One arginine gives this site its character: the starting antibody reaches it with two acidic side chains from the same light-chain loop. Around that arginine lie more basic and polar residues, a small greasy patch and an acidic edge. The target is an SbtR-like C-terminal domain-containing transcriptional regulator from Virgisporangium aliadipatigenens.

Every structure and binding effect described here is a computed prediction, not a measurement.

Target sequence: MEADMTGQLEQLTSDVVALTKERDAGKALGDFFVKLVLHHPEEATFAASGEDSSLRQALAVLLQRAQRGGTMRKDIGVDDLLLLAVGAVAAVGHAGEDESARRRTVTVFRDGLKGRRLSRGR

Starting design, an antibody Fv with heavy chain (HC) and light chain (LC): VH: EVQLVESGGGLVQPGGSLRLSCAASGFTLNKYFIHWVRQAPGKGLEWVASIFKRLNLTYYADSVKGRFTISADTSKNTAYLQMNSLRAEDTAVYYCARDTKFNNKRPFSGLDYWGQGTLVTVSS VL: DIQMTQSPSSLSASVGDRVTITCRASQSADDDLAWYQQKPGKAPKLLIYSVDTRQSGVPSRFSGSRSGTDFTLTISSLQPEDFATYYCQQYDGDPLISTFGQGTKVEIK

Residues are numbered sequentially along each chain. The arginine is target R68, paired with LC D30 and LC D32. LC D94 pairs with target R65. On the heavy chain, R54 and L55 in CDR-H2 cover target S54 and Q57, while F102 and P107 in CDR-H3 lie against the greasy patch around target A60 and V61. The starting design is the first baseline; each design below is compared with the best one so far.

### Design 1: HC L57M and HC F102A

Q: HC L57, in CDR-H2, lightly touches target V17, T20 and V61. HC F102, in CDR-H3, rests on target Q57 and V61. What happens when L57M gives the first a flexible, sulfur-containing chain and F102A trims the second to a methyl group?

A: The design scores below the baseline, which stays in place. M57 makes fuller contact with V17, T20 and V61, but A102 reaches nothing on the target. HC F33 gains contact with V61 and HC Y59 a hydrogen bond to T20, while HC R54 loses its bond to S54. Losing the large aromatic ring at 102 may outweigh the gains, though the two edits are not separated.

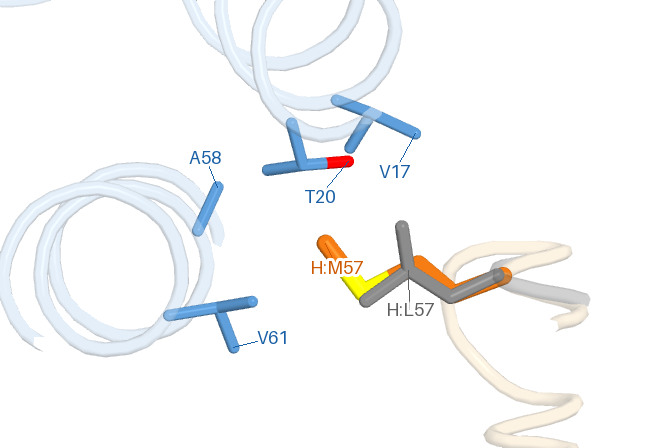
HC L57M near target V17, T20, A58 and V61, with the old side chain in gray, the new one in orange and the target residues in blue. Each close-up shows one of several predicted models, with close polar atoms joined by dashes; the description keeps to bonds found in a majority of the models.

### Design 2: HC R106K and LC L96I

Q: HC R106, in CDR-H3, sits at the edge of target Q64, and LC L96, in CDR-L3, grazes target R68. Do the conservative edits R106K and L96I matter?

A: Predicted affinity is essentially unchanged, and the baseline is kept. K106 still only grazes Q64, while I96 now lies against target R65 instead of touching R68. The likely reason is that both edits preserve character: one positive charge replaces another, and one greasy side chain replaces another.

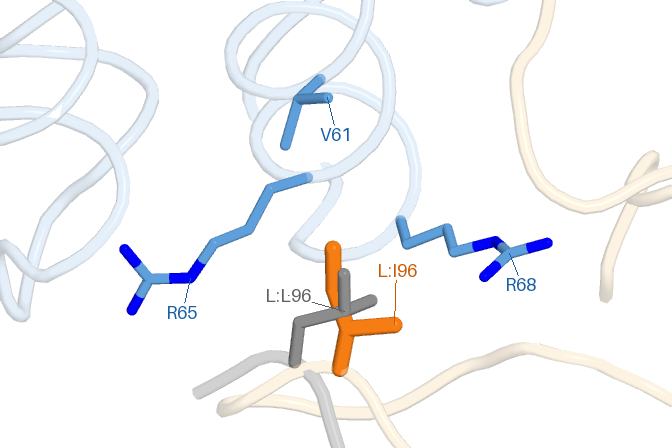
LC L96I with target V61, R65 and R68.

### Design 3: HC F52L and LC Y91F

Q: HC F52, in CDR-H2, makes slight contact with target Q57. LC Y91, in CDR-L3, does the same with target R68. What follows from F52L, which swaps a ring for a smaller branched chain, and Y91F, which removes a hydroxyl?

A: This design is predicted to improve binding by a large margin, and it becomes the new baseline. L52 settles against Q57, and F91 against R68. Elsewhere, the backbone of HC K31 gains a hydrogen bond to Q57, HC R54 reaches S53, and HC F102 reaches A60. The smaller leucine may simply fit better beside Q57, but the pair cannot be split into individual contributions.

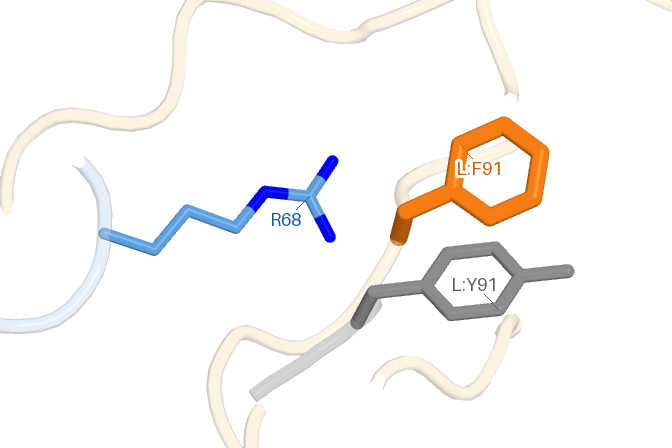
LC Y91F beside target R68.

### Design 4: HC P107V and LC D32E

Q: HC P107, in CDR-H3, lies against target A60 and Q64, and its backbone hydrogen-bonds to Q64. LC D32, in CDR-L1, bonds to Q64 and forms a salt bridge with R68. Can P107V and the longer acid of D32E stand in?

A: The design scores level with the baseline, which is not replaced. V107 adds contact with target V61 but loses the backbone bond. E32 keeps its negative charge, yet the model shows only a light touch on Q64 and no salt bridge. HC K101 gains contact with target D52. The contacts alone do not explain why such a visible loss costs nothing in the prediction.

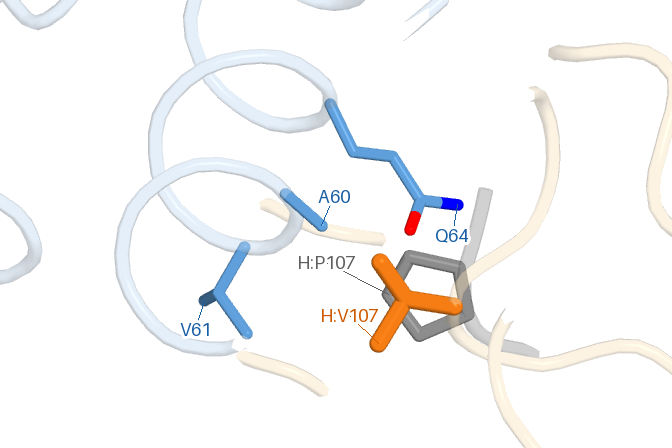
HC P107V with target A60, V61 and Q64.

### Design 5: HC F102Y and HC R106N

Q: In the baseline, HC F102 covers target A60 and V78, and HC R106 lightly touches target K74. How does the interface respond to F102Y, which adds a hydroxyl, and R106N, which removes a positive charge?

A: There is no meaningful change in predicted binding, so the baseline stands. The whole pose shifts: Y102 now only skims D52 and Q57, and N106 touches nothing. HC K101 gains a hydrogen bond to Q64 but comes near the like-charged R68. HC N104 loses D79, and LC D32 loses its bond to Q64. With the binder repositioned, the level result can't be assigned to either edit.

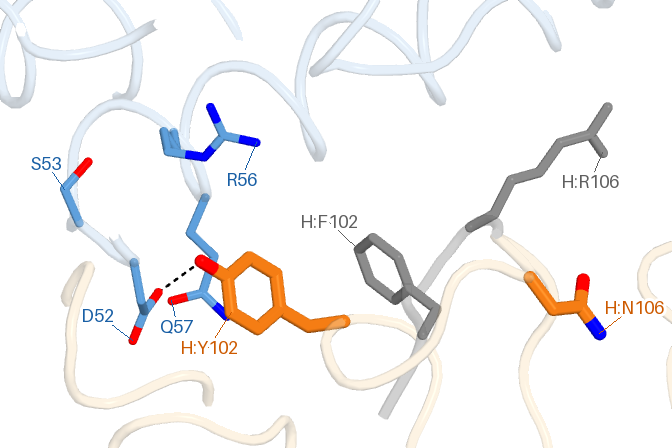
HC F102Y and HC R106N near target D52, S53, R56 and Q57, with the old binder laid onto the new pose.

### Design 6: HC L57R and LC D92Y

Q: HC L57 rests on target V61, and LC D92, in CDR-L3, lightly touches target R68. What do L57R, putting a positive charge in a greasy spot, and D92Y, trading an acid for an aromatic ring, do?

A: Predicted affinity decreases sharply, and the edits are not carried forward. The model cannot place the new complex reliably, so no new contacts can be read from it. A charged arginine is probably a poor match for the hydrophobic surface around V61, though D92Y may share the blame.

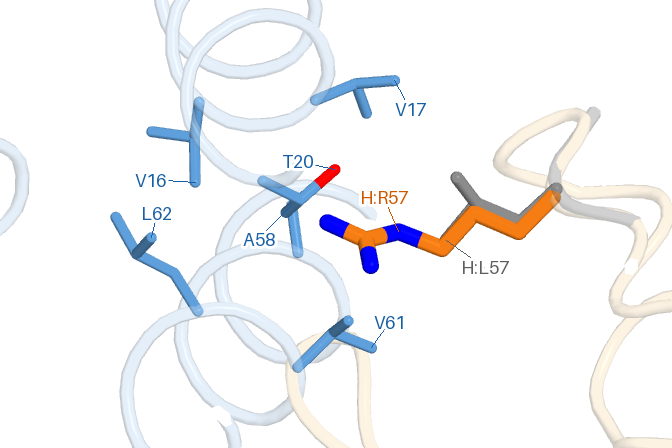
HC L57R laid onto the earlier design's pose, near target V16, V17, T20, A58, V61 and L62.

### Design 7: HC L57F and HC P107V

Q: Here L57F puts an aromatic ring where HC L57 meets target V61, and P107V returns, this time without the light-chain edit. Does more greasy surface help?

A: The design is predicted to impair binding, and the baseline remains. On paper the contacts grow: F57 touches V17, T20 and V61, while V107 covers A60, V61 and Q64 and keeps its backbone bond to Q64. The backbones of HC N104 and target V78 also bond, and LC D30 forms a salt bridge with K74. Nothing in these contacts accounts for the drop.

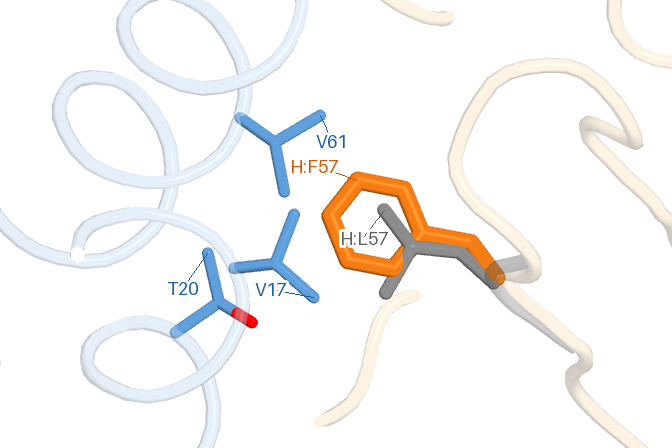
HC L57F with target V17, T20 and V61.

### Design 8: HC F108L and LC D92R

Q: HC F108, in CDR-H3, brushes target Q64, and LC D92 brushes target R68. What if F108L replaces the ring with a smaller greasy chain, and D92R reverses a charge?

A: Predicted binding holds steady, and the baseline is unchanged. L108 lies more firmly on Q64, and its backbone hydrogen-bonds to R68. R92 still makes only slight contact with R68, despite the matching positive charges. LC D32 loses its bond to Q64. Gains and losses may roughly cancel.

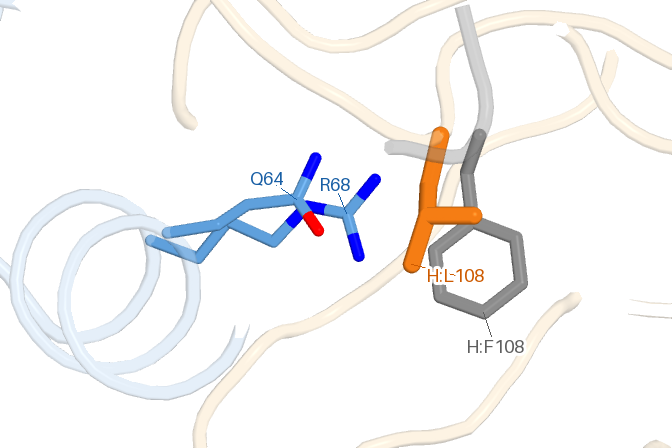
HC F108L with target Q64 and R68.

### Design 9: HC D99E and LC L96Q

Q: HC D99, in CDR-H3, has no lasting contact with the target, and LC L96 lightly touches target Q64 and R68. What do D99E, a longer acid, and L96Q, a polar amide, bring?

A: The design scores above the baseline and replaces it. Q96 forms a hydrogen bond to Q64; E99, like D99, stays away from the target. The pose shifts, bringing a backbone-to-backbone bond between HC K105 and target G77 and a salt bridge from LC D30 to K74. A polar side chain plausibly suits polar Q64 better than leucine does, but D99E came along too.

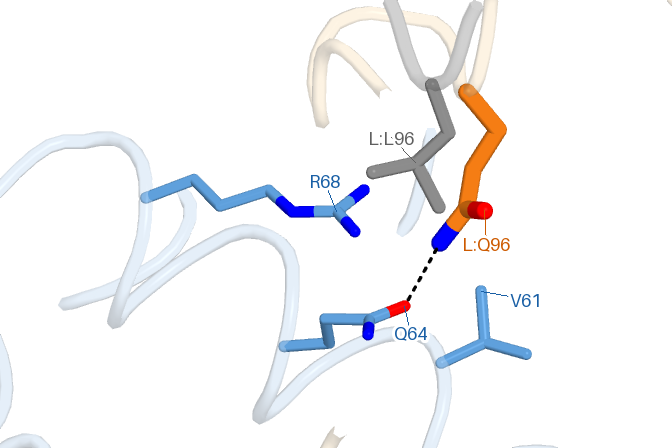
LC L96Q with target V61, Q64 and R68.

### Design 10: HC R54N and HC F102I

Q: HC R54 forms a salt bridge with target D52, touches S53 and S54, and hydrogen-bonds to S54 and Q57. HC F102 covers A60 and Q64. Can R54N and F102I, a neutral amide and a non-aromatic greasy chain, do the same work?

A: Predicted affinity decreases, and the baseline is retained. N54 keeps only a slight touch on Q57, and I102 only skims A60 and Q64. Losing arginine's charge opposite D52 is a likely cost, with the loss of the ring at 102 a possible second one.

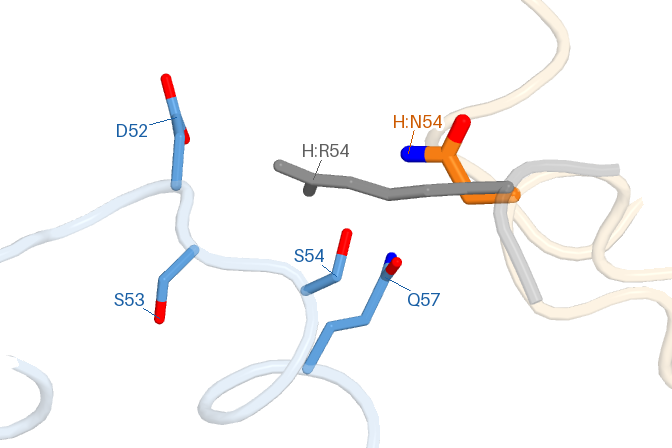
HC R54N with target D52, S53, S54 and Q57.

### Design 11: HC L52F and HC N104S

Q: L52F restores the starting ring beside target Q57. HC N104, in CDR-H3, contacts target V78 and D79 and bonds to both backbone-to-backbone; N104S shortens it. How does the interface respond?

A: The design scores far below the baseline and is dropped. F52 still covers Q57. S104 bonds to D79 and, through its backbone, to the backbone of G77, but loses V78. HC R54 gains a bond to the backbone of D52 and contact with Q57, yet gives up S53. The backbone bonds from HC K31 to Q57 and HC K105 to G77 also disappear. The bulkier ring may disturb its neighbors, but the size of the fall is not fully explained.

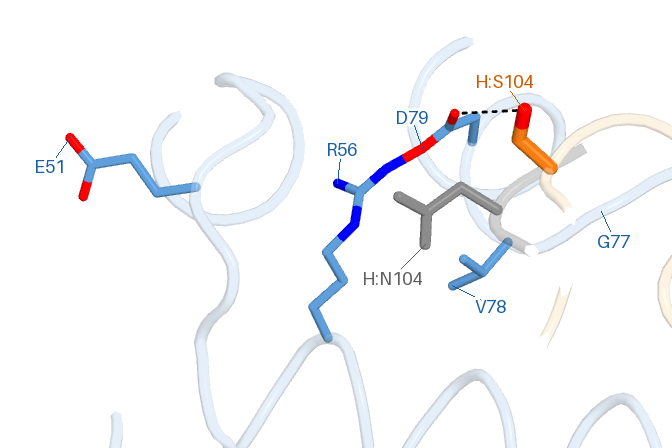
HC N104S near target E51, R56, G77, V78 and D79.

### Design 12: HC L52R and HC N104E

Q: The same two positions change again: L52R places a positive charge beside target Q57, and N104E places a negative one near target D79. What is the result?

A: Binding is predicted to be much impaired, and the baseline stays. The modelled complex is too uncertain to show where either new side chain goes. Like charges repel, so a glutamate near D79 is a plausible problem, but L52R could matter just as much.

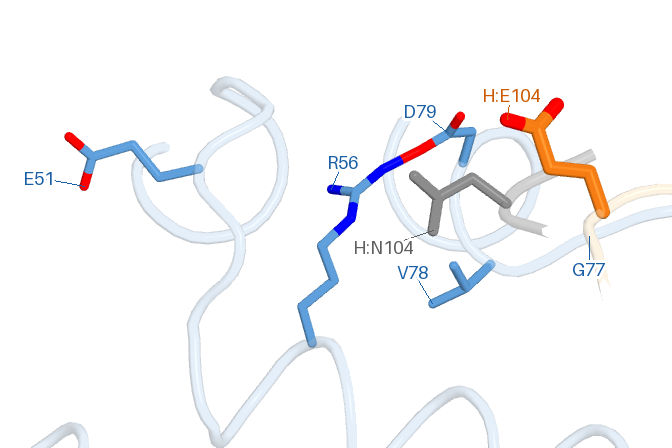
HC N104E near target E51, R56, G77, V78 and D79.

### Design 13: LC D30N and LC F91N

Q: LC D30 touches target R68 and K74 and holds a salt bridge with K74. LC F91 lightly touches R68. What happens if D30N removes the charge and F91N swaps the ring for a polar amide?

A: This design is predicted to improve binding, and it becomes the baseline. N30 keeps R68 but gives up K74, while N91 lies more fully against R68. On the heavy chain, the P107 backbone bonds to Q64 and F108 reaches Q67 and R68; the K105 backbone bond to G77 is lost. Small polar amides may suit this charged surface, though the two edits are not separated.

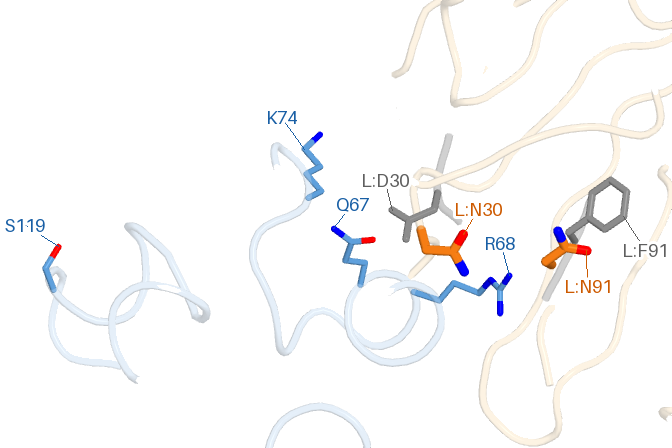
LC D30N and LC F91N with target Q67, R68, K74 and S119.

### Design 14: HC K105G and LC D32N

Q: HC K105 has no lasting target contact in this baseline, while LC D32 holds a salt bridge with target R68. What do K105G, removing a side chain, and D32N, removing a charge, do?

A: The design scores below the baseline, which is kept. G105 lightly touches I76, G77 and D80. N32 loses the salt bridge and only grazes Q64. The P107 backbone bond to Q64 and the F108 contacts with Q67 and R68 also vanish. Losing the negative charge opposite R68 may contribute; D32E, which kept that charge, came out level earlier.

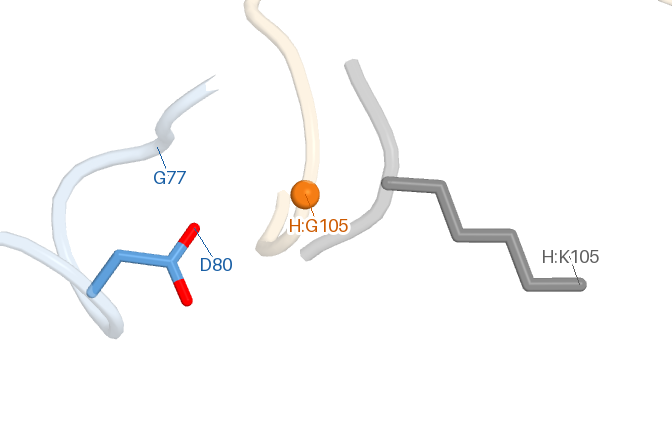
HC K105G near target G77 and D80.

### Design 15: HC N104R and HC S109D

Q: HC N104 rests on target D79, and HC S109, in CDR-H3, touches nothing. N104R brings a positive charge toward an acidic residue, and S109D adds an acid to the loop. Do new charge pairs form?

A: No, and the design is predicted to impair binding, so the baseline stands. R104 only skims G77, and D109 only brushes R68. Again the P107 backbone bond and the F108 contacts with Q67 and R68 are lost. Opposite charges nearby evidently do not guarantee a salt bridge in the model, and the larger arginine may fit poorly.

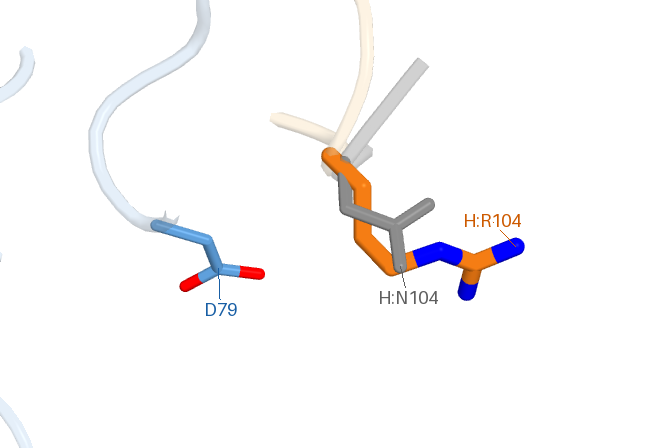
HC N104R near target D79.

### Design 16: HC F33L and HC L52F

Q: HC F33, in CDR-H1, lightly touches target V61, and HC L52 lies on target Q57. What if F33L shrinks one ring while L52F introduces another?

A: Predicted affinity decreases, and the baseline is not replaced. L33 loses the target, while F52 covers Q57 and V61. HC R54 gains contact with Q57 and a bond to the backbone of D52, and HC N104 bonds to the backbone of D79, but HC L57 loses V61. The ring at 52 may be displacing L57 from the greasy patch.

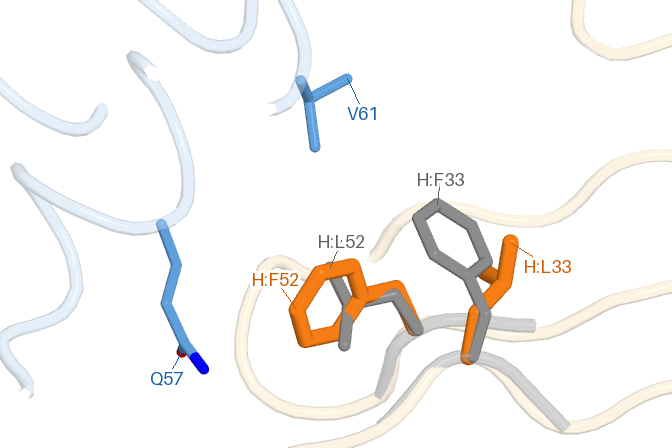
HC L52F and HC F33L with target Q57 and V61.

### What this target wants from a binder

The best design overall is the one from design 13. It carries HC F52L and D99E with LC D30N, F91N and L96Q, and is predicted to bind far better than the start.

Final design: VH: EVQLVESGGGLVQPGGSLRLSCAASGFTLNKYFIHWVRQAPGKGLEWVASILKRLNLTYYADSVKGRFTISADTSKNTAYLQMNSLRAEDTAVYYCARETKFNNKRPFSGLDYWGQGTLVTVSS VL: DIQMTQSPSSLSASVGDRVTITCRASQSANDDLAWYQQKPGKAPKLLIYSVDTRQSGVPSRFSGSRSGTDFTLTISSLQPEDFATYYCQQNDGDPQISTFGQGTKVEIK

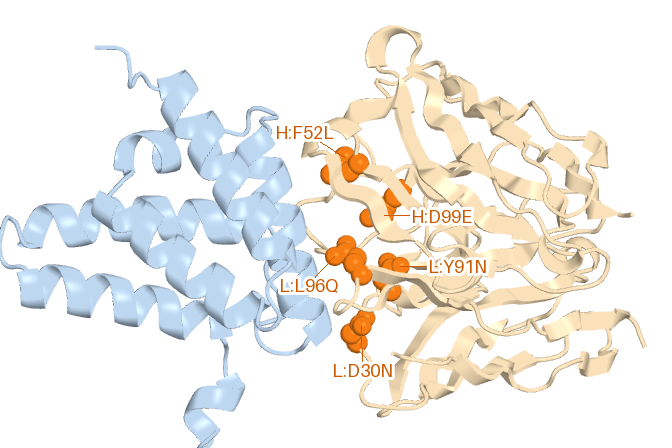
The whole final complex, with the target in pale blue, the binder in pale orange and the side chains that differ from the start as orange spheres.

On the heavy chain, the predictions favor leucine at 52 beside target Q57; both phenylalanine designs and the arginine design fall short, always with a partner edit. They favor leucine at 57 against V61, with arginine there looking especially risky. Arginine at 54 pairs with D52 and bonds to S54 and Q57, and asparagine does not replace those contacts. At 102, an aromatic ring looks safest: tyrosine holds level, while the alanine and isoleucine designs score lower. Asparagine at 104 is favored near D79 over serine, glutamate or arginine.

On the light chain, an acid at 32 suits R68, and D94 pairs with R65 throughout the start and final models. Small polar amides at 30 and 91, and glutamine at 96, appear in the improved designs, though none was tested alone.

What to avoid, as far as these predictions go, is charge in the greasy patch, a bulky ring at HC 52, and trust in contact gains alone: L57F gained contacts and still scored lower.